# Tuning a minibinder against the alkaline shock protein YloU

The target, the alkaline shock family protein YloU from Actinomycetes: MTSAATELAGVTARPEATELPGATTIDERVVRRIAARAATEVAGVEPDVRVRAEVVGTGATLHVRLPVRYPSPVARVTDACRAHLIARTEALTGLTVPRVDIEVSAMVPEPPERRVR

The starting design, an 89-residue minibinder: SLEELKEEMKEMGFSFDRVEIVIDPKTGENIFTFYNDKKGGIVQIKLTIKGIEDLIDDYEKNPEKYKESIKKLKKLLKLLKEEDKEASQ

Backbone model:
Amino acid sequence: MTSAATELAGVTARPEATELPGATTIDERVVRRIAARAATEVAGVEPDVRVRAEVVGTGATLHVRLPVRYPSPVARVTDACRAHLIARTEALTGLTVPRVDIEVSAMVPEPPERRVR
Amino acid sequence: SLEELKEEMKEMGFSFDRVEIVIDPKTGENIFTFYNDKKGGIVQIKLTIKGIEDLIDDYEKNPEKYKESIKKLKKLLKLLKEEDKEASQ
Repeated sequence: MTSAATELAGVTARPEATELPGATTIDERVVRRIAARAATEVAGVEPDVRVRAEVVGTGATLHVRLPVRYPSPVARVTDACRAHLIARTEALTGLTVPRVDIEVSAMVPEPPERRVR
Repeated sequence: SLEELKEEMKEMGFSFDRVEIVIDPKTGENIFTFYNDKKGGIVQIKLTIKGIEDLIDDYEKNPEKYKESIKKLKKLLKLLKEEDKEASQ
């Protein structure tokens, strides 16, 4: 684990990141946008995804509300979603994501085929 | 019964630890919320009778394609209606 890649060594607390002294180094809105997009990449997840993020220090907790395409097995979809959200969020933000709470808000049918533009 | 509901939800790929039934104040529908506590966080599913009925109606537009899904959903719907009647007593 190298600290050189993060550049968090005391300097980020003052000169470059200090214009927001009460906030974390990563905006929760950025975390939400990253996680929401990542969730739509998961097979069986419909696009109307909502995410809340709570960032404390270097950790983030995600609360995700998904519509799931049936008959996709719900546990398979939610397990894949949790894993993908953790991987993508950690990779893009540098935060650790120890917890992802998932709410399946609806089961949605597979979309019909479209023939007309 | 709750035991039958656990078996049917498990066949759909969702094991749950508890269920809550709450009336949506805007629609008057019972919302069934099923919870599963996982090591990395909670998973929950919210279902309504109307939502399952709508899903069945969509699939019945192509019944041969969705035959097994319709069968499972109809069984789930029956169990939810039984629980709904008990809650309305």

The site combines a target strand around Val100 to Val104, a helix carrying Val74, Thr78, Asp79 and Arg82, and a hydrophobic patch made of Tyr70 and Met107 to Pro109. The binder's strand 3 and the loop before it pair with that strand through backbone hydrogen bonds, while its helices 2 and 3 cover the patch.

All structures here are computed, and every change in binding comes from a prediction model's score for the interface, with nothing measured. Each variant is made from, and compared with, the best design so far, called the parent.

## Helix 2 and the hydrophobic patch

I52M+L55A+Y59L is expected to be a weaker binder than the starting design. All three mutations lie in helix 2. Leu55 nestles among the target's Tyr70, Met107, Val108 and Pro109, where alanine makes no lasting contact. Leu59 still meets target Pro109 but lacks the tyrosine's hydrogen bond to the target Tyr70 backbone, and Met52 adds nothing. The thinner cover over the patch is the likely cost.

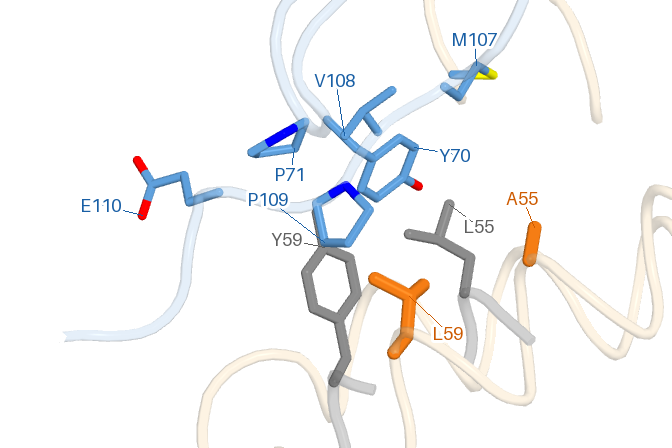
Y59L and L55A near target Tyr70 and Met107 to Pro109, with old side chains in gray, new ones in orange and target residues in blue. The close-ups each come from a single predicted structure, whose polar contacts are dashed; the text goes by what most predictions agree on, which may be fewer bonds.

G13R+L55R+S69G is far inferior by the score. Arg13 only brushes the target, where the loop glycine made a backbone hydrogen bond with target Ala75. Arg55 brings a charge to the hydrophobic patch and retains only target Val108, while Gly69 in helix 3 gives up the serine's contact with target Tyr70. Any of these could contribute.

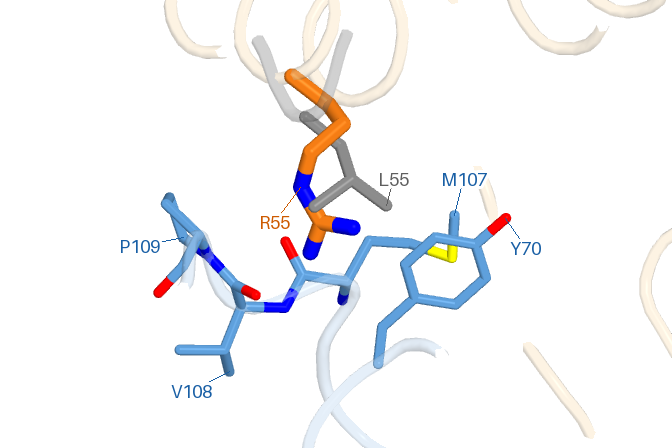
L55R beside target Tyr70, Met107, Val108 and Pro109.

With V43Q+L55W+K72Y, we expect a much weaker binder. The binder shifts on the target, and Trp55 ends up against target Ser105 and Ala106, perhaps because it is too bulky for the leucine's place. Gln43 gains a hydrogen bond to target Thr78 and Tyr72 reaches target Met107, but the binder's backbone bonds from Gly41 to target Arg82 and from Lys46 to target Val104 disappear.

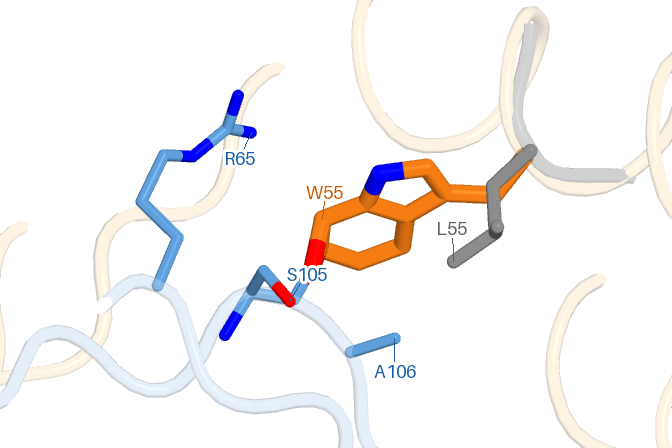
L55W with target Arg65, Ser105 and Ala106, the old binder overlaid on the new pose.

## The paired strands

K38R+K46A+S69D comes out inferior by the score. Arg38 preserves the binder loop's salt bridge with target Asp79, though it sits near the like charge of target Arg82, and Asp69 still touches target Tyr70. The clearest loss is in strand 3, where Ala46 has neither the lysine's salt bridge with target Glu103 nor its backbone bond to target Val104.

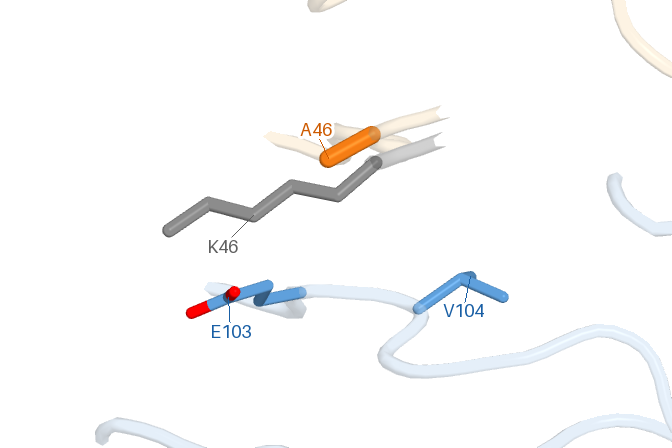
K46A opposite target Glu103 and Val104.

V43P+Q44E+D58Q is expected to be a far weaker binder. Proline, which has no amide hydrogen and suits strands poorly, replaces the valine resting against target Thr78. Glu44 keeps the backbone bond to target Val104 but loses the one to Ile102, along with the glutamine's hydrogen bond to target Glu103, whose charge it now shares. Gln58 stays on target Pro109, so the disturbed strand is the more plausible culprit.

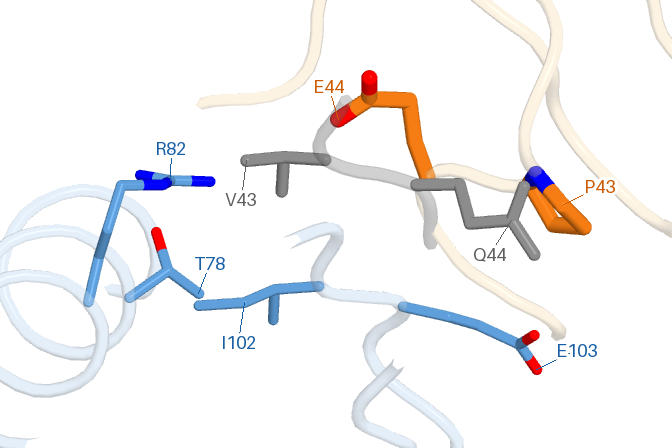
Q44E and V43P near target Thr78, Arg82, Ile102 and Glu103.

The score rates Q44Y+D58E+S69G inferior to the parent. Tyr44 maintains the glutamine's hydrogen bonds and also leans against target Ile102. However, Glu58 leaves target Pro109, Gly69 hardly reaches target Tyr70, and the binder's Ile45 and Lys46 lose their hold on target Val74 and Val104, respectively. The losses are too scattered to assign to one mutation.

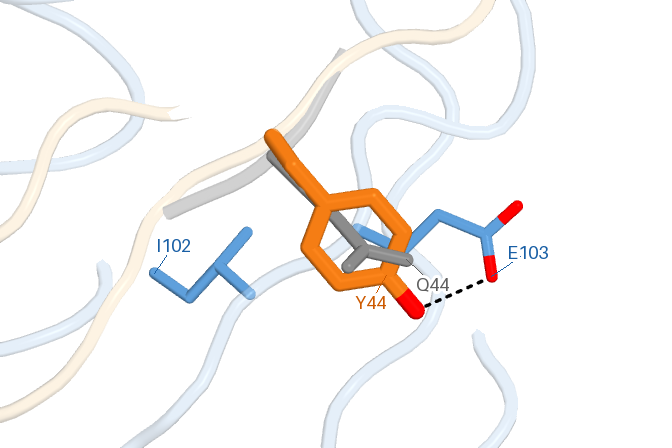
Q44Y next to target Ile102 and Glu103.

Q44P+I52V+Y59L should bind much more weakly, according to the prediction. Pro44 cannot donate a backbone hydrogen bond, and the pairing with target Ile102 at this position is lost. Leu59 covers target Tyr70 and Pro109 but cannot supply the tyrosine's hydrogen bond, while Val52 has no stable contact. Proline within the paired strand again accompanies a large drop.

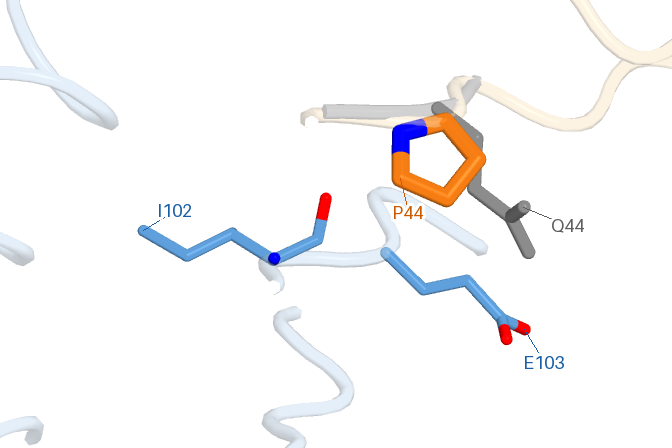
Q44P against target Ile102 and Glu103.

## Around the target's Tyr70 and Met107

L55F on its own is expected to make a weaker binder. Phenylalanine retains target Met107 but loses Tyr70, Val108 and Pro109, and the binder's Met12 and Ile45 also shed contacts. Hydrophobicity alone seems insufficient here: the branched leucine probably fits the patch in a way that a flat ring cannot.

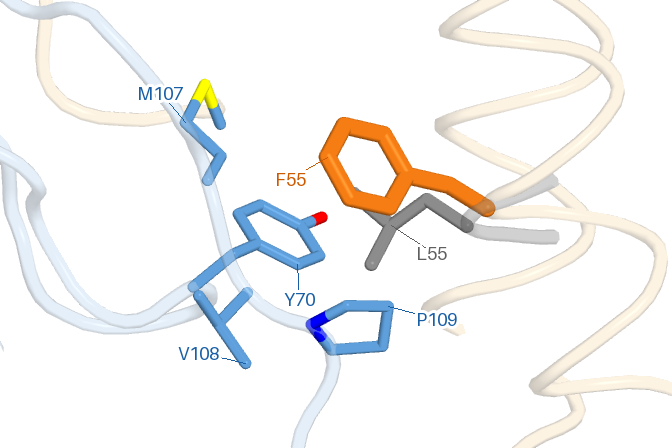
L55F among target Tyr70, Met107, Val108 and Pro109.

L73A proves inferior by the score. The binder's Leu73 extends from helix 3 to the ring of target Tyr70, and alanine falls short of it. No other contact changes, which suggests that this small piece of hydrophobic packing matters in itself.

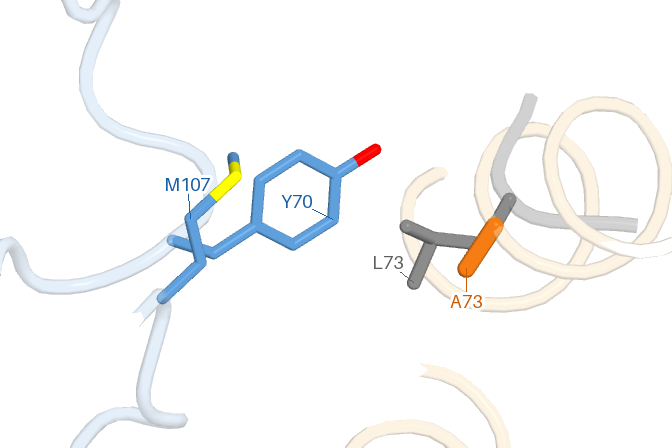
L73A near target Tyr70 and Met107.

For L47K, the expectation is a far weaker binder. In strand 3, a leucine lying against target Met107 becomes a lysine that hydrogen-bonds to target Tyr70. The binder's Met12 and Leu55 also let go of target Met107, and Lys46 loses its backbone bond to target Val104. A charge here appears to unsettle the whole hydrophobic cluster, at a cost the new bond cannot repay.

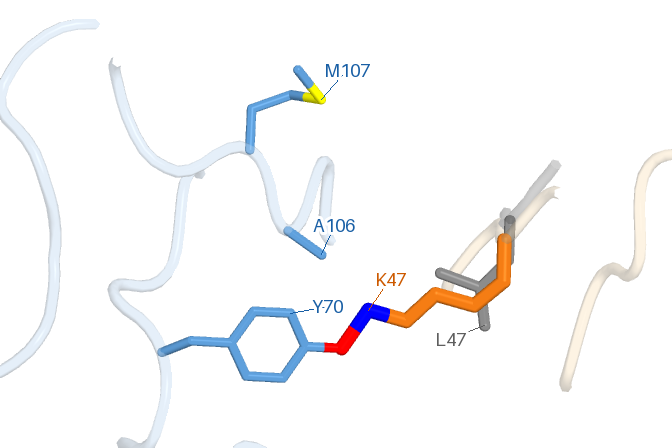
L47K beside target Tyr70, Ala106 and Met107.

K46H+L55D+K65T scores as greatly inferior. His46 hydrogen-bonds to target Glu103 but lacks the lysine's salt bridge and its backbone bond to target Val104. Asp55, short and charged, merely grazes target Met107, and Thr65 makes no lasting contact. The binder's Tyr66 picks up target Glu110, yet strand and patch both suffer, which may explain the size of the drop.

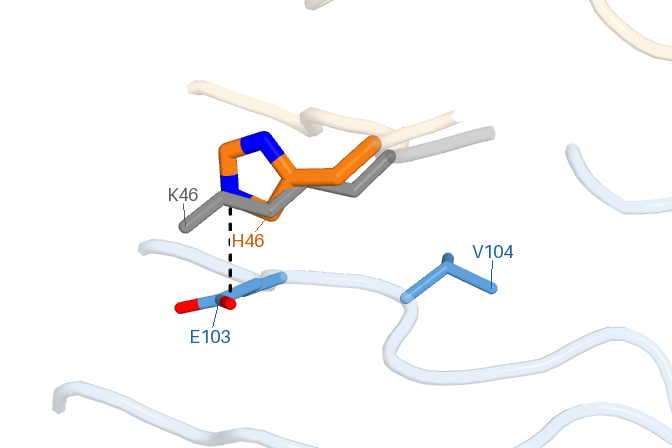
K46H opposite target Glu103 and Val104.

Y59W yields what is expected to be a weaker binder. Tryptophan lies against target Tyr70 and Pro71, giving up target Pro109 and the hydrogen bond to the Tyr70 backbone. The binder's Leu73 also slips off target Tyr70. Tyrosine seems to suit this helix 2 position because it combines a ring for packing with a well-placed hydroxyl.

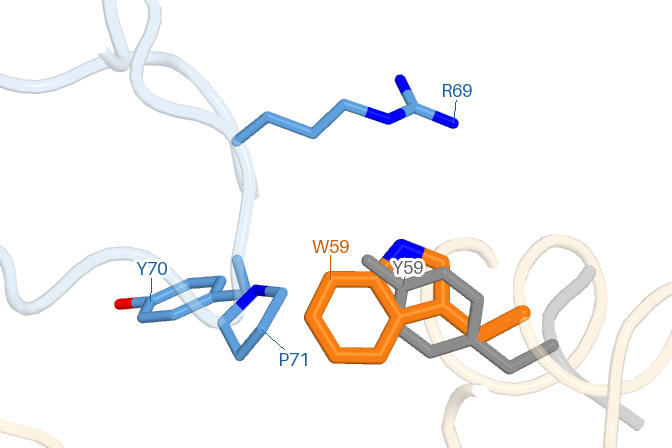
Y59W with target Arg69, Tyr70 and Pro71, the old binder overlaid on the new pose.

K38V+I45F+L55K is inferior to the parent by the score. Val38 cannot form the salt bridge with target Asp79, Phe45 trades target Val74 for Ala106 while keeping Val104, and Lys55 makes no stable contact with the patch. The binder's Asp58 and Tyr59 come off target Pro109 as well. New contacts with target Met107 from the binder's Ile52 and Leu73 apparently do not compensate.

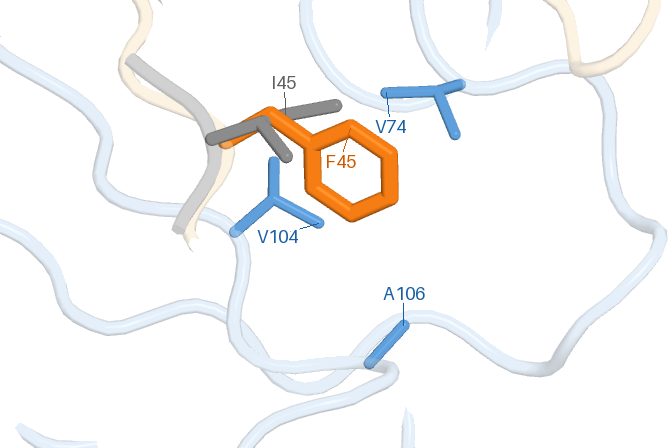
I45F among target Val74, Val104 and Ala106.

## The loop and strand facing the target's Asp101 to Val104

I42Y leaves the score essentially level. This loop position, just before strand 3, uses its backbone to hydrogen-bond with target Asp101 and Ile102. Tyrosine preserves that arrangement and lays its side chain against Asp101, but the extra packing brings no evident benefit.

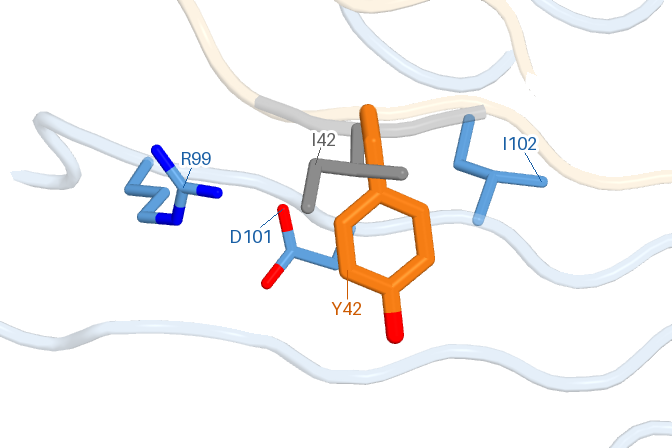
I42Y near target Arg99, Asp101 and Ile102.

I42V+L47D+S69T is expected to bind more weakly. Val42 retains the backbone bonds and, like the tyrosine, touches target Asp101. The likelier trouble lies in the patch: Asp47 scarcely reaches target Met107, the binder's Met12 loses that residue too, and Thr69 drops the contact with target Tyr70. Charge of either sign at binder position 47 has now accompanied a decline.

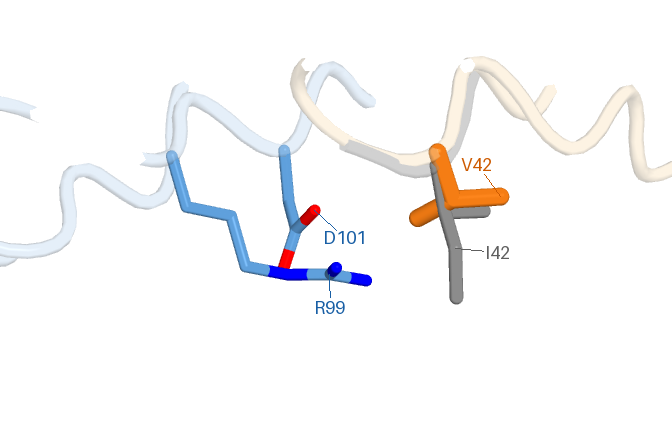
I42V beside target Arg99 and Asp101.

Q44Y, this time alone, is inferior by the score. The backbone pairing at this position survives and the ring contacts target Ile102 and Glu103, but the glutamine's hydrogen bond to Glu103 is gone. The binder's Ile45 again loses target Val74. Since the earlier Q44Y variant kept that hydrogen bond and still fell, the ring's disturbance of its neighbors may be the better explanation.

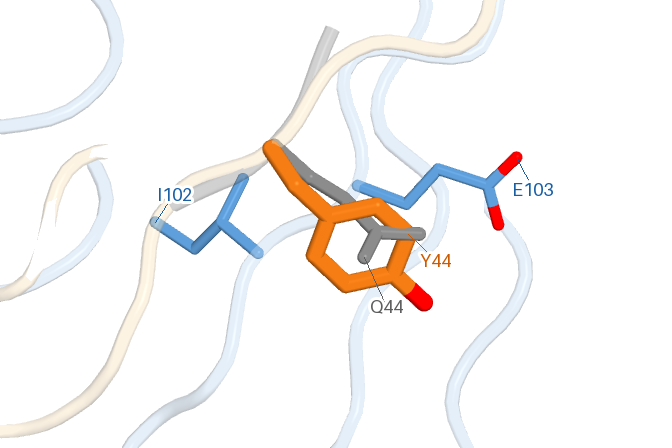
Q44Y against target Ile102 and Glu103.

I42S is expected to be a stronger binder, and becomes the parent. Serine keeps the isoleucine's backbone bonds and adds a side-chain hydrogen bond to target Asp101, while its backbone now also reaches target Arg82. The binder's Met12 gains a backbone bond with target Val74, although Lys38 sits close to the like-charged target Arg82. A small hydroxyl plausibly serves the aspartate better than a hydrophobic group does.

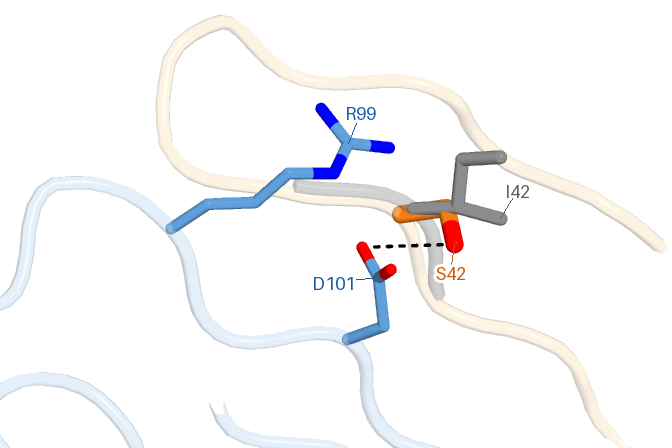
I42S near target Arg99 and Asp101.

Q44M, made on the Ser42 parent, is inferior by the score. Methionine matches the glutamine's backbone bonds with target Ile102 and Val104 and its packing against Glu103. The binder's Lys46 even regains a salt bridge with target Glu103 that this parent lacks. The contacts do not explain the decline.

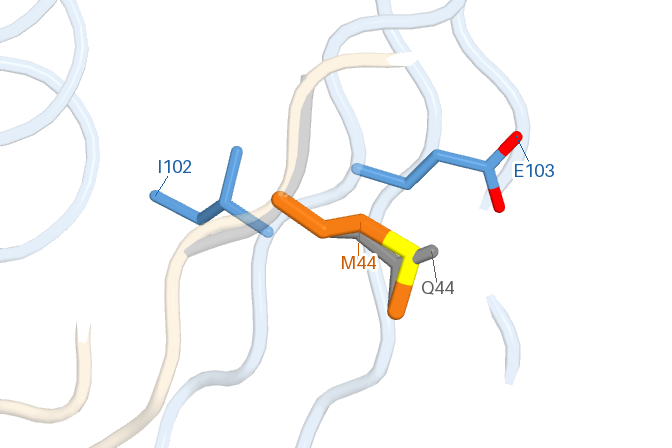
Q44M next to target Ile102 and Glu103.

Q44K+I45L+D58E is expected to be a stronger binder than the Ser42 parent, and is carried forward. Lys44 maintains the strand pairing and lies along target Glu103, where a positive charge may help, though no salt bridge appears. Leu45 keeps target Val104 but releases Val74, and Glu58 stays on target Pro109.

Elsewhere in the binder, Met12 loses its contacts, while Phe14 gains target Ala75, Lys39 forms a salt bridge with target Asp79, and Leu47 regains target Met107. No variant isolates any of the three mutations, so the credit is shared.

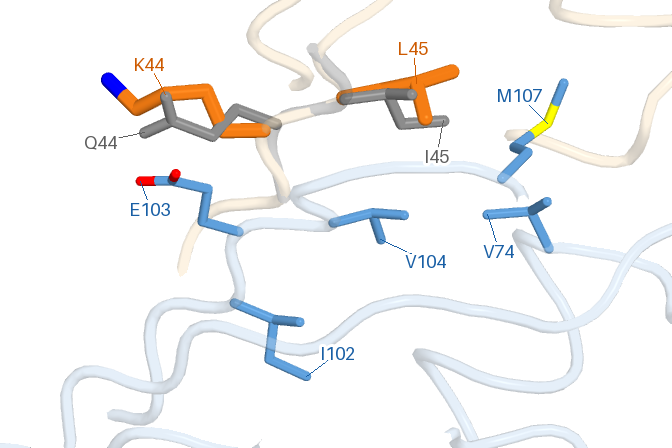
Q44K and I45L among target Val74, Ile102, Glu103, Val104 and Met107.

## What the target wants

The best design overall carries I42S+Q44K+I45L+D58E. It is far superior to the start by the score, and its interface is predicted with confidence.

Its sequence: SLEELKEEMKEMGFSFDRVEIVIDPKTGENIFTFYNDKKGGSVKLKLTIKGIEDLIDEYEKNPEKYKESIKKLKKLLKLLKEEDKEASQ

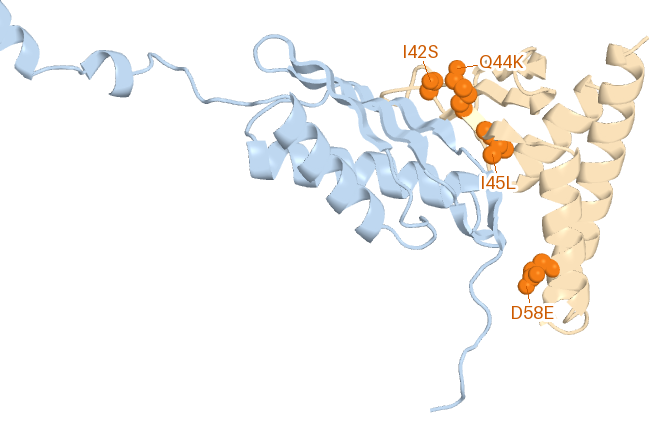
The final complex, with the target in pale blue, the binder in pale orange and side chains that differ from the start as orange spheres.

The predictions favor an unbroken run of backbone hydrogen bonds from binder positions 40 to 46 to the target's Val100 to Val104. Position 42 does best with serine, small and polar, beside target Asp101. Position 44 accommodates glutamine or, in the final combination, lysine, whereas tyrosine and methionine each do worse than glutamine. The best design also has aliphatic residues at 43 and 45, lysine at 46, and a loop lysine paired with target Asp79.

Over the target's Tyr70 and Met107 to Pro109, the predictions favor closely fitted hydrophobic side chains: leucines at binder positions 47, 55 and 73, and tyrosine at 59 for both packing and hydrogen bonding. They disfavor charge at 47, larger rings at 55 or 59, and trimming 73 to alanine. On the less direct evidence of combined mutations, charge at 55 and proline in the paired strand are also best avoided.